The target is a YdhG-like domain-containing protein from Bacteroidota.

Target sequence: MKTETEKVNEFMQKFNHPLQEEMDAVREIIMKANASIGEHIKWGMPSFFYKNDMATFAPKAKKYVQIVFHKGVLLDDGSGLLEGDHPERRDAKFHNMEDVKAKQSNLGKVVNNWVKIMNQ

Starting binder sequence: DEEDEDADWLLLIGLLIMIDLDDEMDEMGLDEVLAIVKQKMSAVEEFIESEEEKEIWEKIEDEMLEQVKEEFAKR

Here is the predicted structure of the unmutated complex.
Amino acid sequence: MKTETEKVNEFMQKFNHPLQEEMDAVREIIMKANASIGEHIKWGMPSFFYKNDMATFAPKAKKYVQIVFHKGVLLDDGSGLLEGDHPERRDAKFHNMEDVKAKQSNLGKVVNNWVKIMNQ
Amino acid sequence: DEEDEDADWLLLIGLLIMIDLDDEMDEMGLDEVLAIVKQKMSAVEEFIESEEEKEIWEKIEDEMLEQVKEEFAKR
């Protein structure tokens, strides 16, 4: 029986996104930001959770890595990382590895804000 | 590029539907969730004109319905 992380590993190896290295880096940043974050495949894409689902990679964009924060409206820190005007969802986008590195600190803060909210 | 964009668009739409339903599913029974997923997927299908895209969409729907069943089995 495969663990959830093994299932995500298999997905990431087969997905072959044009920016797969960036996608792998974003996954690593999220998982390392807080030890309480879990991962699984849900709705066909890698998703990250603590108590409830937090964020899910989106499949469409080829020129950037996109991740959807399900309740991003609660996590917006004003840094520009979280984009959009949906009542709840927000998007984070990463155009290349330099962009991932530039956004790494704020991505980690957003993840830790989710954990804090879920503990309240 | 264009062909990839259309298929990936349908996957994104399906994903967003399920993301938006996720919290509501905790408070509903299996049959209710299955009916809502079918209803939302059918509404989107009305705007799909390509037979190839309709086949892709129906496959996405089947996968989402199976995942709903799997989620409820964990309860």

All structures and outcomes described here are computed predictions, not experimental measurements.

The binder bearing p.Glu27Arg, in helix 1, is predicted to stick to the target better than the starting design. Neither side chain makes a lasting contact with the target, so the contacts do not explain the benefit of this charge reversal. Arg27 is carried forward.

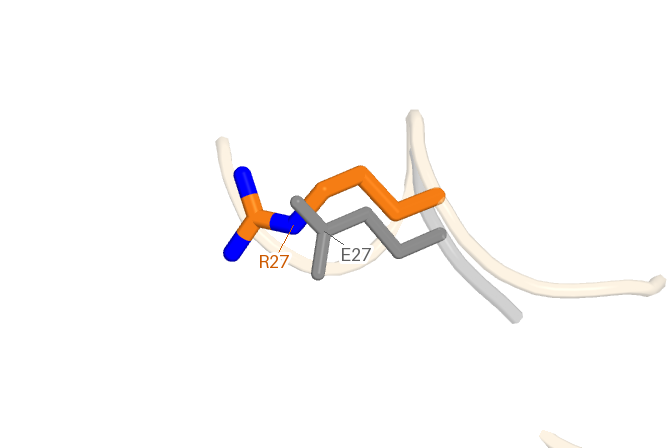
The p.Glu27Arg site, with the old side chain gray and the new one orange; target residues, blue in close-ups, are too distant to appear here. The close-ups each come from a single predicted structure, whose polar contacts are dashed; the text goes by what most predictions agree on, which may be fewer bonds.

Our model suggests that p.Glu71Pro, in helix 3, greatly hinders recognition of the target. Glu71 rests against target Lys42, whereas proline finds no steady partner. Proline also lacks the amide hydrogen that helical bonding uses, so a disturbed helix may add to the loss.

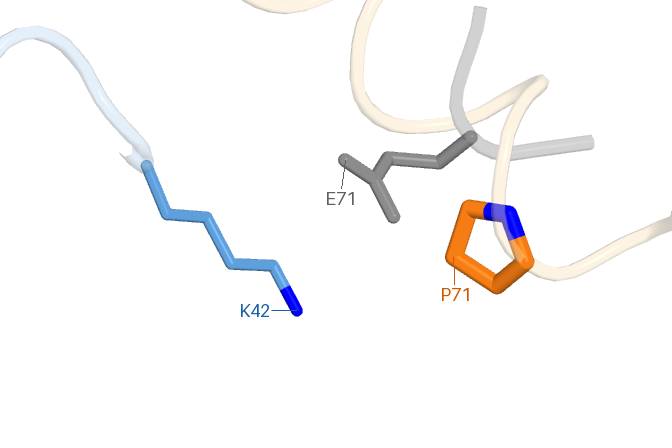
The p.Glu71Pro substitution beside target Lys42.

For the p.Ile19Ser/p.Glu71Lys variant, predicted binding deteriorates sharply, and the binder cannot be placed reliably. In helix 1, Ile19 had covered target Val68 and His70, a job poorly suited to small, polar serine, while Lys71 would bring positive charge toward target Lys42. Either substitution could be responsible.

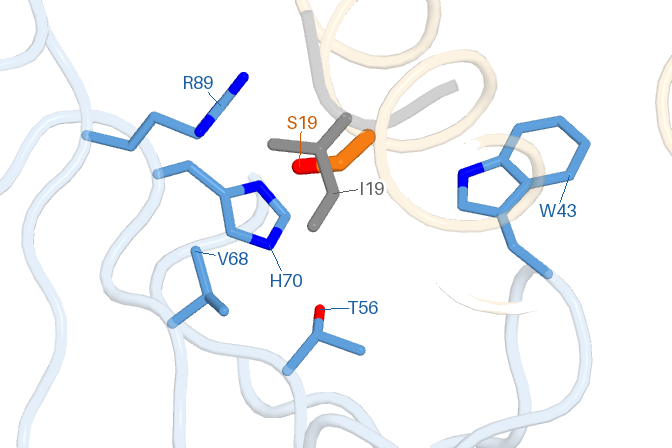
The p.Ile19Ser substitution, overlaid on the earlier pose, with target Trp43, Val68 and His70.

The computed affinity conferred by p.Met18His/p.Asp23Ser, both in helix 1, falls far short of that of the best design so far. His18 keeps methionine's contact with target Trp43 and adds a hydrogen bond to it. Ser23 gives up a salt bridge to target Lys71, only grazing that residue and Glu88, and binder Glu71 loses its contact with target Lys42. The new hydrogen bond apparently cannot offset the combined changes.

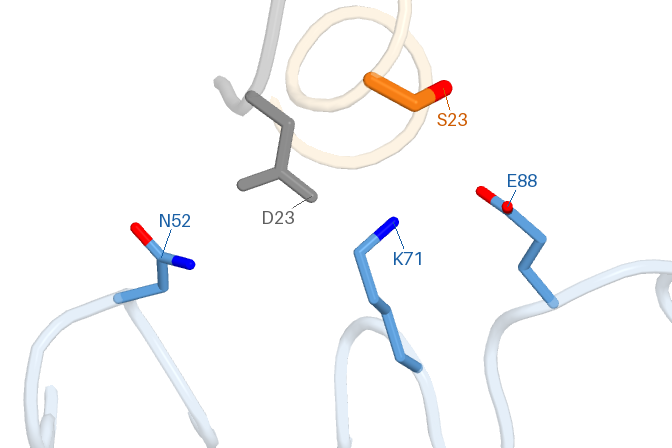
The p.Asp23Ser substitution near target Asn52, Lys71 and Glu88.

With p.Leu12Ile, in helix 1, the binder is expected to stick about as well as the best design so far. Leucine touches target Pro59 and Lys60, while isoleucine reaches only Pro59. Binder Trp9 also leaves Lys60, and binder Asp8 loses its salt bridge to target Lys62, suggesting that these lysine contacts contribute little here. Leu12 stays.

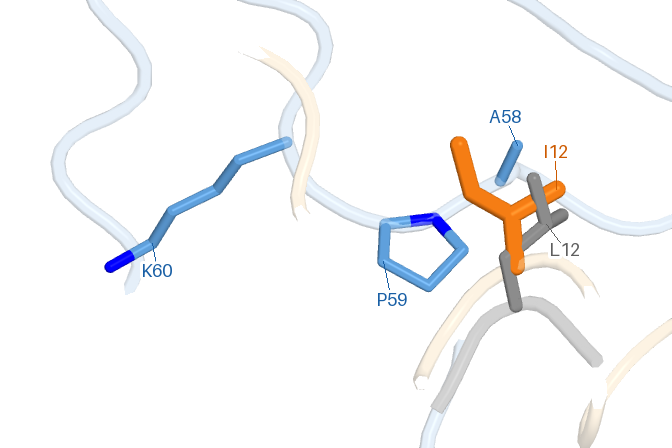
The p.Leu12Ile substitution beside target Ala58, Pro59 and Lys60.

Modelling suggests that p.Leu16Asn/p.Met18Phe severely hinders recognition, leaving no dependable bound arrangement. Leu16, in helix 1, had lain against target Val68 and Arg89, and Met18 against target Trp43. Polar asparagine may suit the first site poorly, or a rigid ring the second, but this step cannot separate the two.

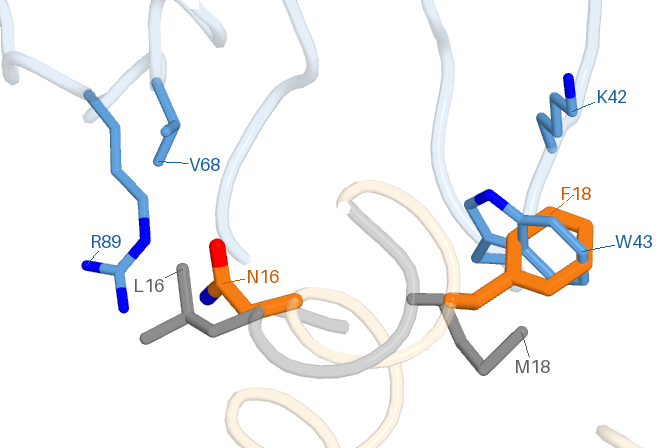
The p.Leu16Asn/p.Met18Phe variant, overlaid on the earlier pose, with target Lys42, Trp43, Val68 and Arg89.

For the p.Leu12Ile/p.Asp23Tyr variant, modelled binding deteriorates. Ile12 again keeps target Pro59 and loses Lys60, and Tyr23 leans on target Lys71 where aspartate formed a salt bridge. Because p.Leu12Ile alone is roughly neutral, the bulky tyrosine is the likelier cause.

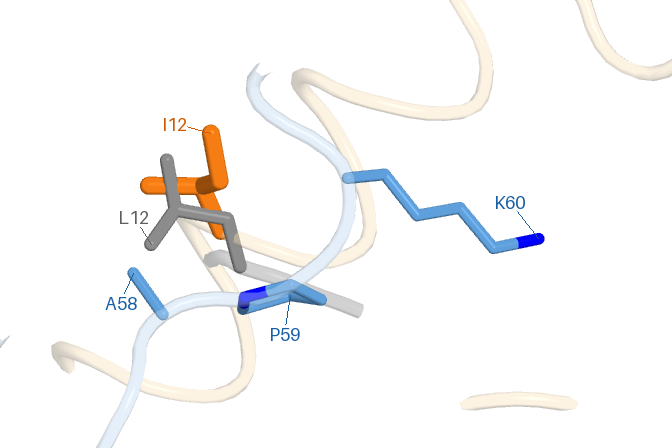
The p.Leu12Ile substitution of this pair, with target Ala58, Pro59 and Lys60.

The predicted affinity conferred by p.Gln67Glu, in helix 3, roughly equals that of the best design so far. The two similarly shaped side chains both touch target Lys42 and Trp43 and hydrogen-bond to the Trp43 backbone. The added charge brings no evident advantage, and Gln67 stays.

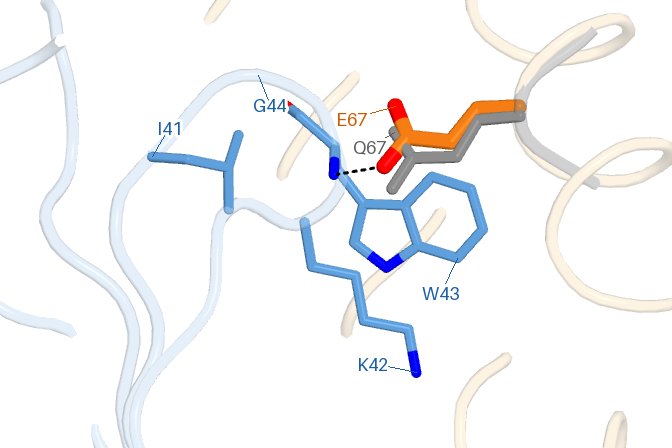
The p.Gln67Glu substitution with target Ile41, Lys42, Trp43 and Gly44.

The binder bearing p.Met18Ile is predicted to hold the target far less well than the best design so far. Isoleucine still meets target Trp43, but binder Met64 loses that ring and binder Leu12 loses target Pro59. Methionine is flexible and unbranched, whereas isoleucine branches next to the backbone and may shift how the helices sit on the target.

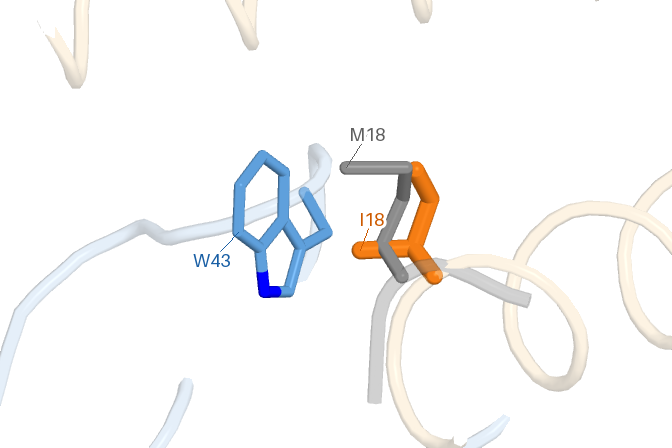
The p.Met18Ile substitution beside target Trp43.

Our model indicates that p.Met18Trp/p.Glu71Arg strongly impairs recognition. Trp18 remains against target Trp43, but Arg71 no longer holds target Lys42. Binder Asp22 loses its salt bridge to Lys42, while binder Met25 loses its contact with Trp43 and Gln67 its hydrogen bond there. New contacts from binder Asp23 to target Lys71 and binder Glu63 to Trp43 do not compensate. The larger ring, the reversed charge or both may unsettle this region.

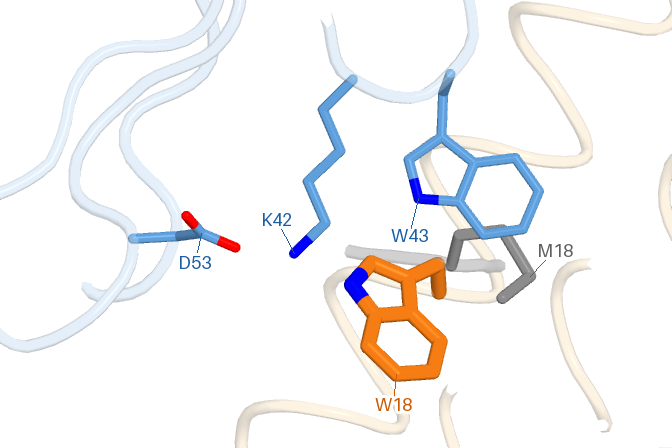
The p.Met18Trp substitution with target Lys42, Trp43 and Asp53.

For the p.Leu15Ile/p.Asp23Ala variant, binding is predicted to improve. In helix 1, Leu15 touches target Trp43, Thr56 and Ala58, whereas Ile15 settles against the nonpolar Met45 and Pro59. Ala23 gives up the salt bridge to target Lys71 and gains no steady partner. Binder Asp8 trades its bridge to target Lys62 for contact with Pro59, and binder Trp9 and Leu12 leave target Lys60. A better hydrophobic fit may outweigh the lost charge pairs, although neither substitution is tested alone. Both are carried forward.

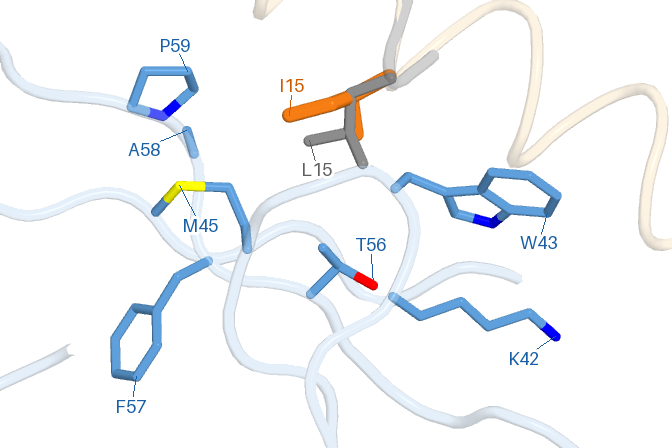
The p.Leu15Ile substitution among target Trp43, Met45, Thr56, Ala58 and Pro59.

The modelled affinity conferred by p.Asp8Phe/p.Glu71Arg trails that of the best design so far by a wide margin. Phe8, early in helix 1, extends aspartate's contact with target Pro59 to Lys60 and Ala61. Arg71 replaces a salt bridge to target Lys42 with a close approach of like charges. Binder Gln67 also loses Lys42, and binder Ile15 loses target Met45. Repulsion is a plausible cause, but phenylalanine may share the blame.

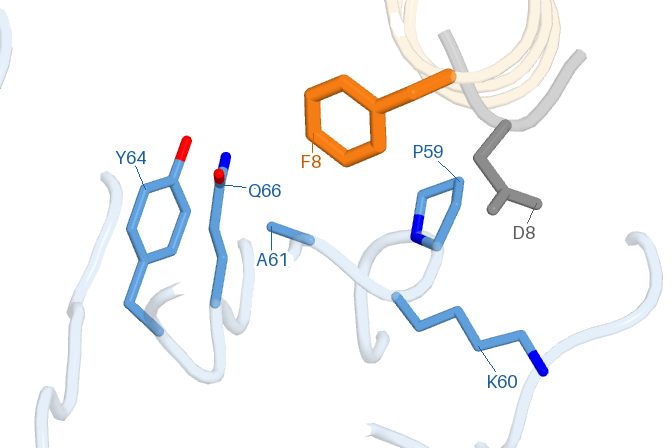
The p.Asp8Phe substitution near target Pro59, Lys60 and Ala61.

The binder carrying p.Asp8Glu/p.Leu16Phe is expected to stick about as well as the best design so far. The longer Glu8 reaches target Lys60 as well as Pro59, and Phe16 covers target Val68 and Arg89 just as leucine does. That patch seems to accept a larger hydrophobic group without rewarding it. Neither substitution is kept.

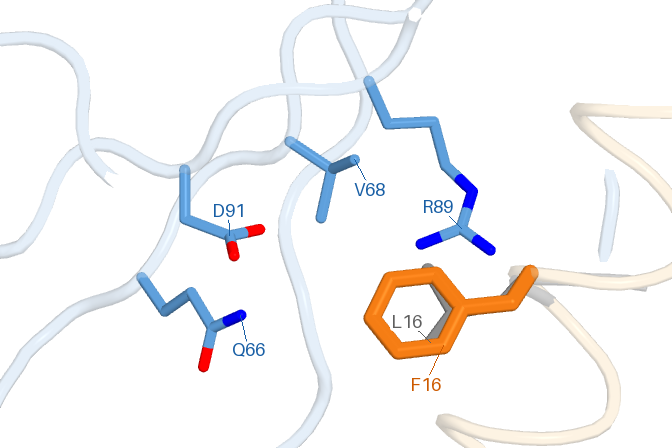
The p.Leu16Phe substitution with target Gln66, Val68, Arg89 and Asp91.

Our model suggests that p.Leu12Ser/p.Asp22Glu enhances recognition. Ser12 exchanges leucine's contacts with target Ala58 and Pro59 for a hydrogen bond to the backbone of Lys60, in the same loop. Farther along helix 1, Glu22 gives up aspartate's salt bridge to target Lys42 and remains near the like-charged Asp53, but now touches and hydrogen-bonds to target His70. Binder Asp8 regains its bridge to target Lys62, and binder Trp9 and Leu11 gain target Lys60 and Met45 respectively, although Ile15 leaves Pro59. A small hydroxyl may suit the loop's backbone, and a longer acid the distance to His70. The credit cannot be divided, and both are carried forward.

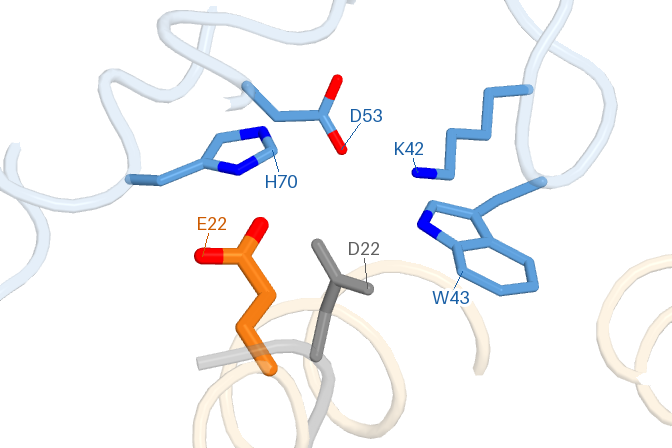
The p.Asp22Glu substitution with target Lys42, Trp43, Asp53 and His70.

For the p.Asp8Asn/p.Ala23Asp variant, predicted binding persists essentially unchanged. Neutral Asn8 keeps target Pro59 but loses Lys62. Asp23 restores the salt bridge to target Lys71 while lying close to the negative Glu88, which may cancel the benefit. Binder Glu5 and Ser12 gain packing against target Lys62 and Lys60 respectively, and binder Gln67 hydrogen-bonds to the target's Trp43 backbone, to no net advantage. The pair is not kept.

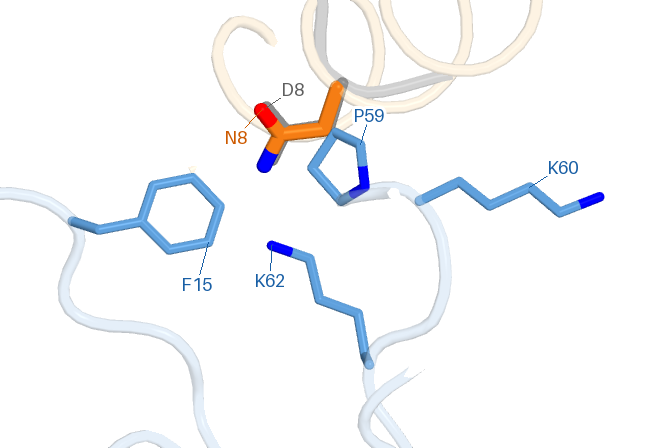
The p.Asp8Asn substitution near target Phe15, Pro59, Lys60 and Lys62.

The computed affinity conferred by p.Asp8Phe/p.Leu11Trp lags far behind that of the best design so far. Phe8 loses the salt bridge but spreads across target Phe15, His17, Pro18 and the stretch from Pro59 to Lys62. A helical turn away, Trp11 keeps target Met45 and loses Pro59. Binder Ser12 and Ile15 now touch target Ala58, and Ser12 presses against Lys60 without its hydrogen bond. Binder Glu22 and Gln67 lose their packing against target His70 and Lys42. The added bulk may displace the binder, so that a broader local contact costs fit elsewhere.

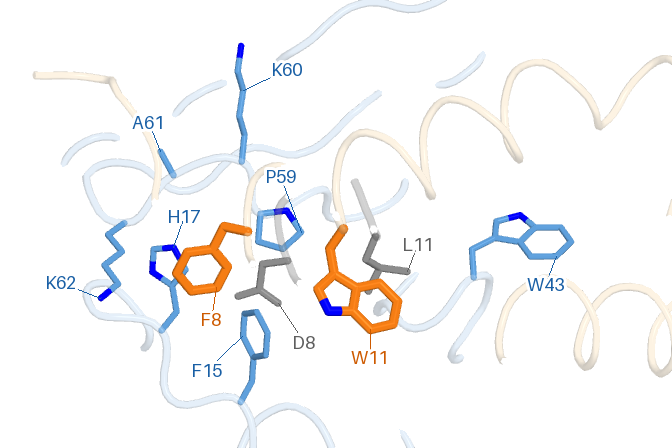
The p.Asp8Phe/p.Leu11Trp pair with target Phe15, His17, Trp43 and Pro59 through Lys62.

The binder bearing p.Asp20Ala/p.Glu22Lys, both in helix 1, is predicted to stick far worse than the best design so far, and its position on the target becomes uncertain. Alanine cannot form Asp20's salt bridge to target Arg89. Lysine might seem a good partner for target Asp53, but it removes the carboxylate that bonded to target His70. Either loss could account for the result.

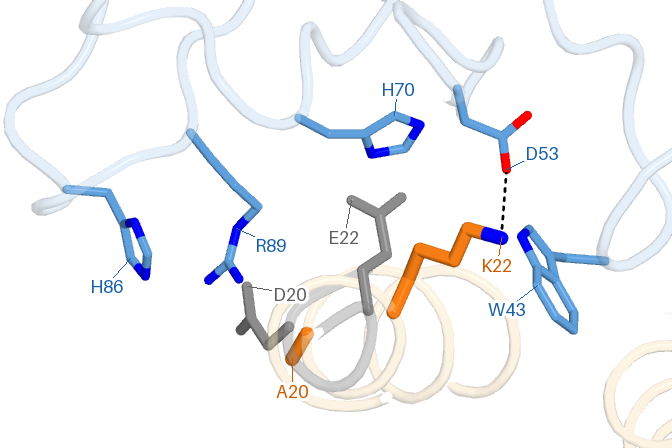
The p.Asp20Ala/p.Glu22Lys variant, overlaid on the earlier pose, with target Asp53, His70 and Arg89.

The best design overall carries p.Leu12Ser/p.Leu15Ile/p.Asp22Glu/p.Asp23Ala/p.Glu27Arg. It is predicted to bind far better than the starting design, through a confidently modelled interface.

Final binder sequence: DEEDEDADWLLSIGILIMIDLEAEMDRMGLDEVLAIVKQKMSAVEEFIESEEEKEIWEKIEDEMLEQVKEEFAKR

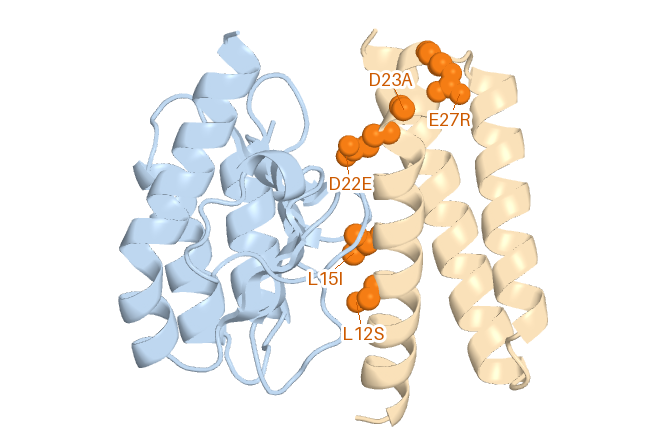
The whole final complex, with the target pale blue, the binder pale orange and the side chains that differ from the start as orange spheres.

Against this target, the predictions favor a hydrophobic binder face bordered by acids. Binder Met18, Met25, Met64, Gln67 and Val68 surround target Trp43, and flexible methionine is preferred at position 18: every variant replacing it fares far worse, although only isoleucine is tested alone. Binder Leu11 and Ile15 meet target Met45, while Ile19 and either leucine or phenylalanine at position 16 cover target Val68.

Around that face, the favored binder has Glu71 paired with target Lys42 and Asp20 with target Arg89. Binder Ser12 and Glu22, favored together, hydrogen-bond to the target's Lys60 backbone and to His70. Binder position 23 needs no salt bridge, and Arg27 helps without a steady contact. The predictions discourage proline at binder position 71 and, on the less certain evidence of paired substitutions, positive charge at 22 or 71, loss of the acid at 20, small polar residues at 16 or 19, and bulky aromatics at 8, 11 or 23.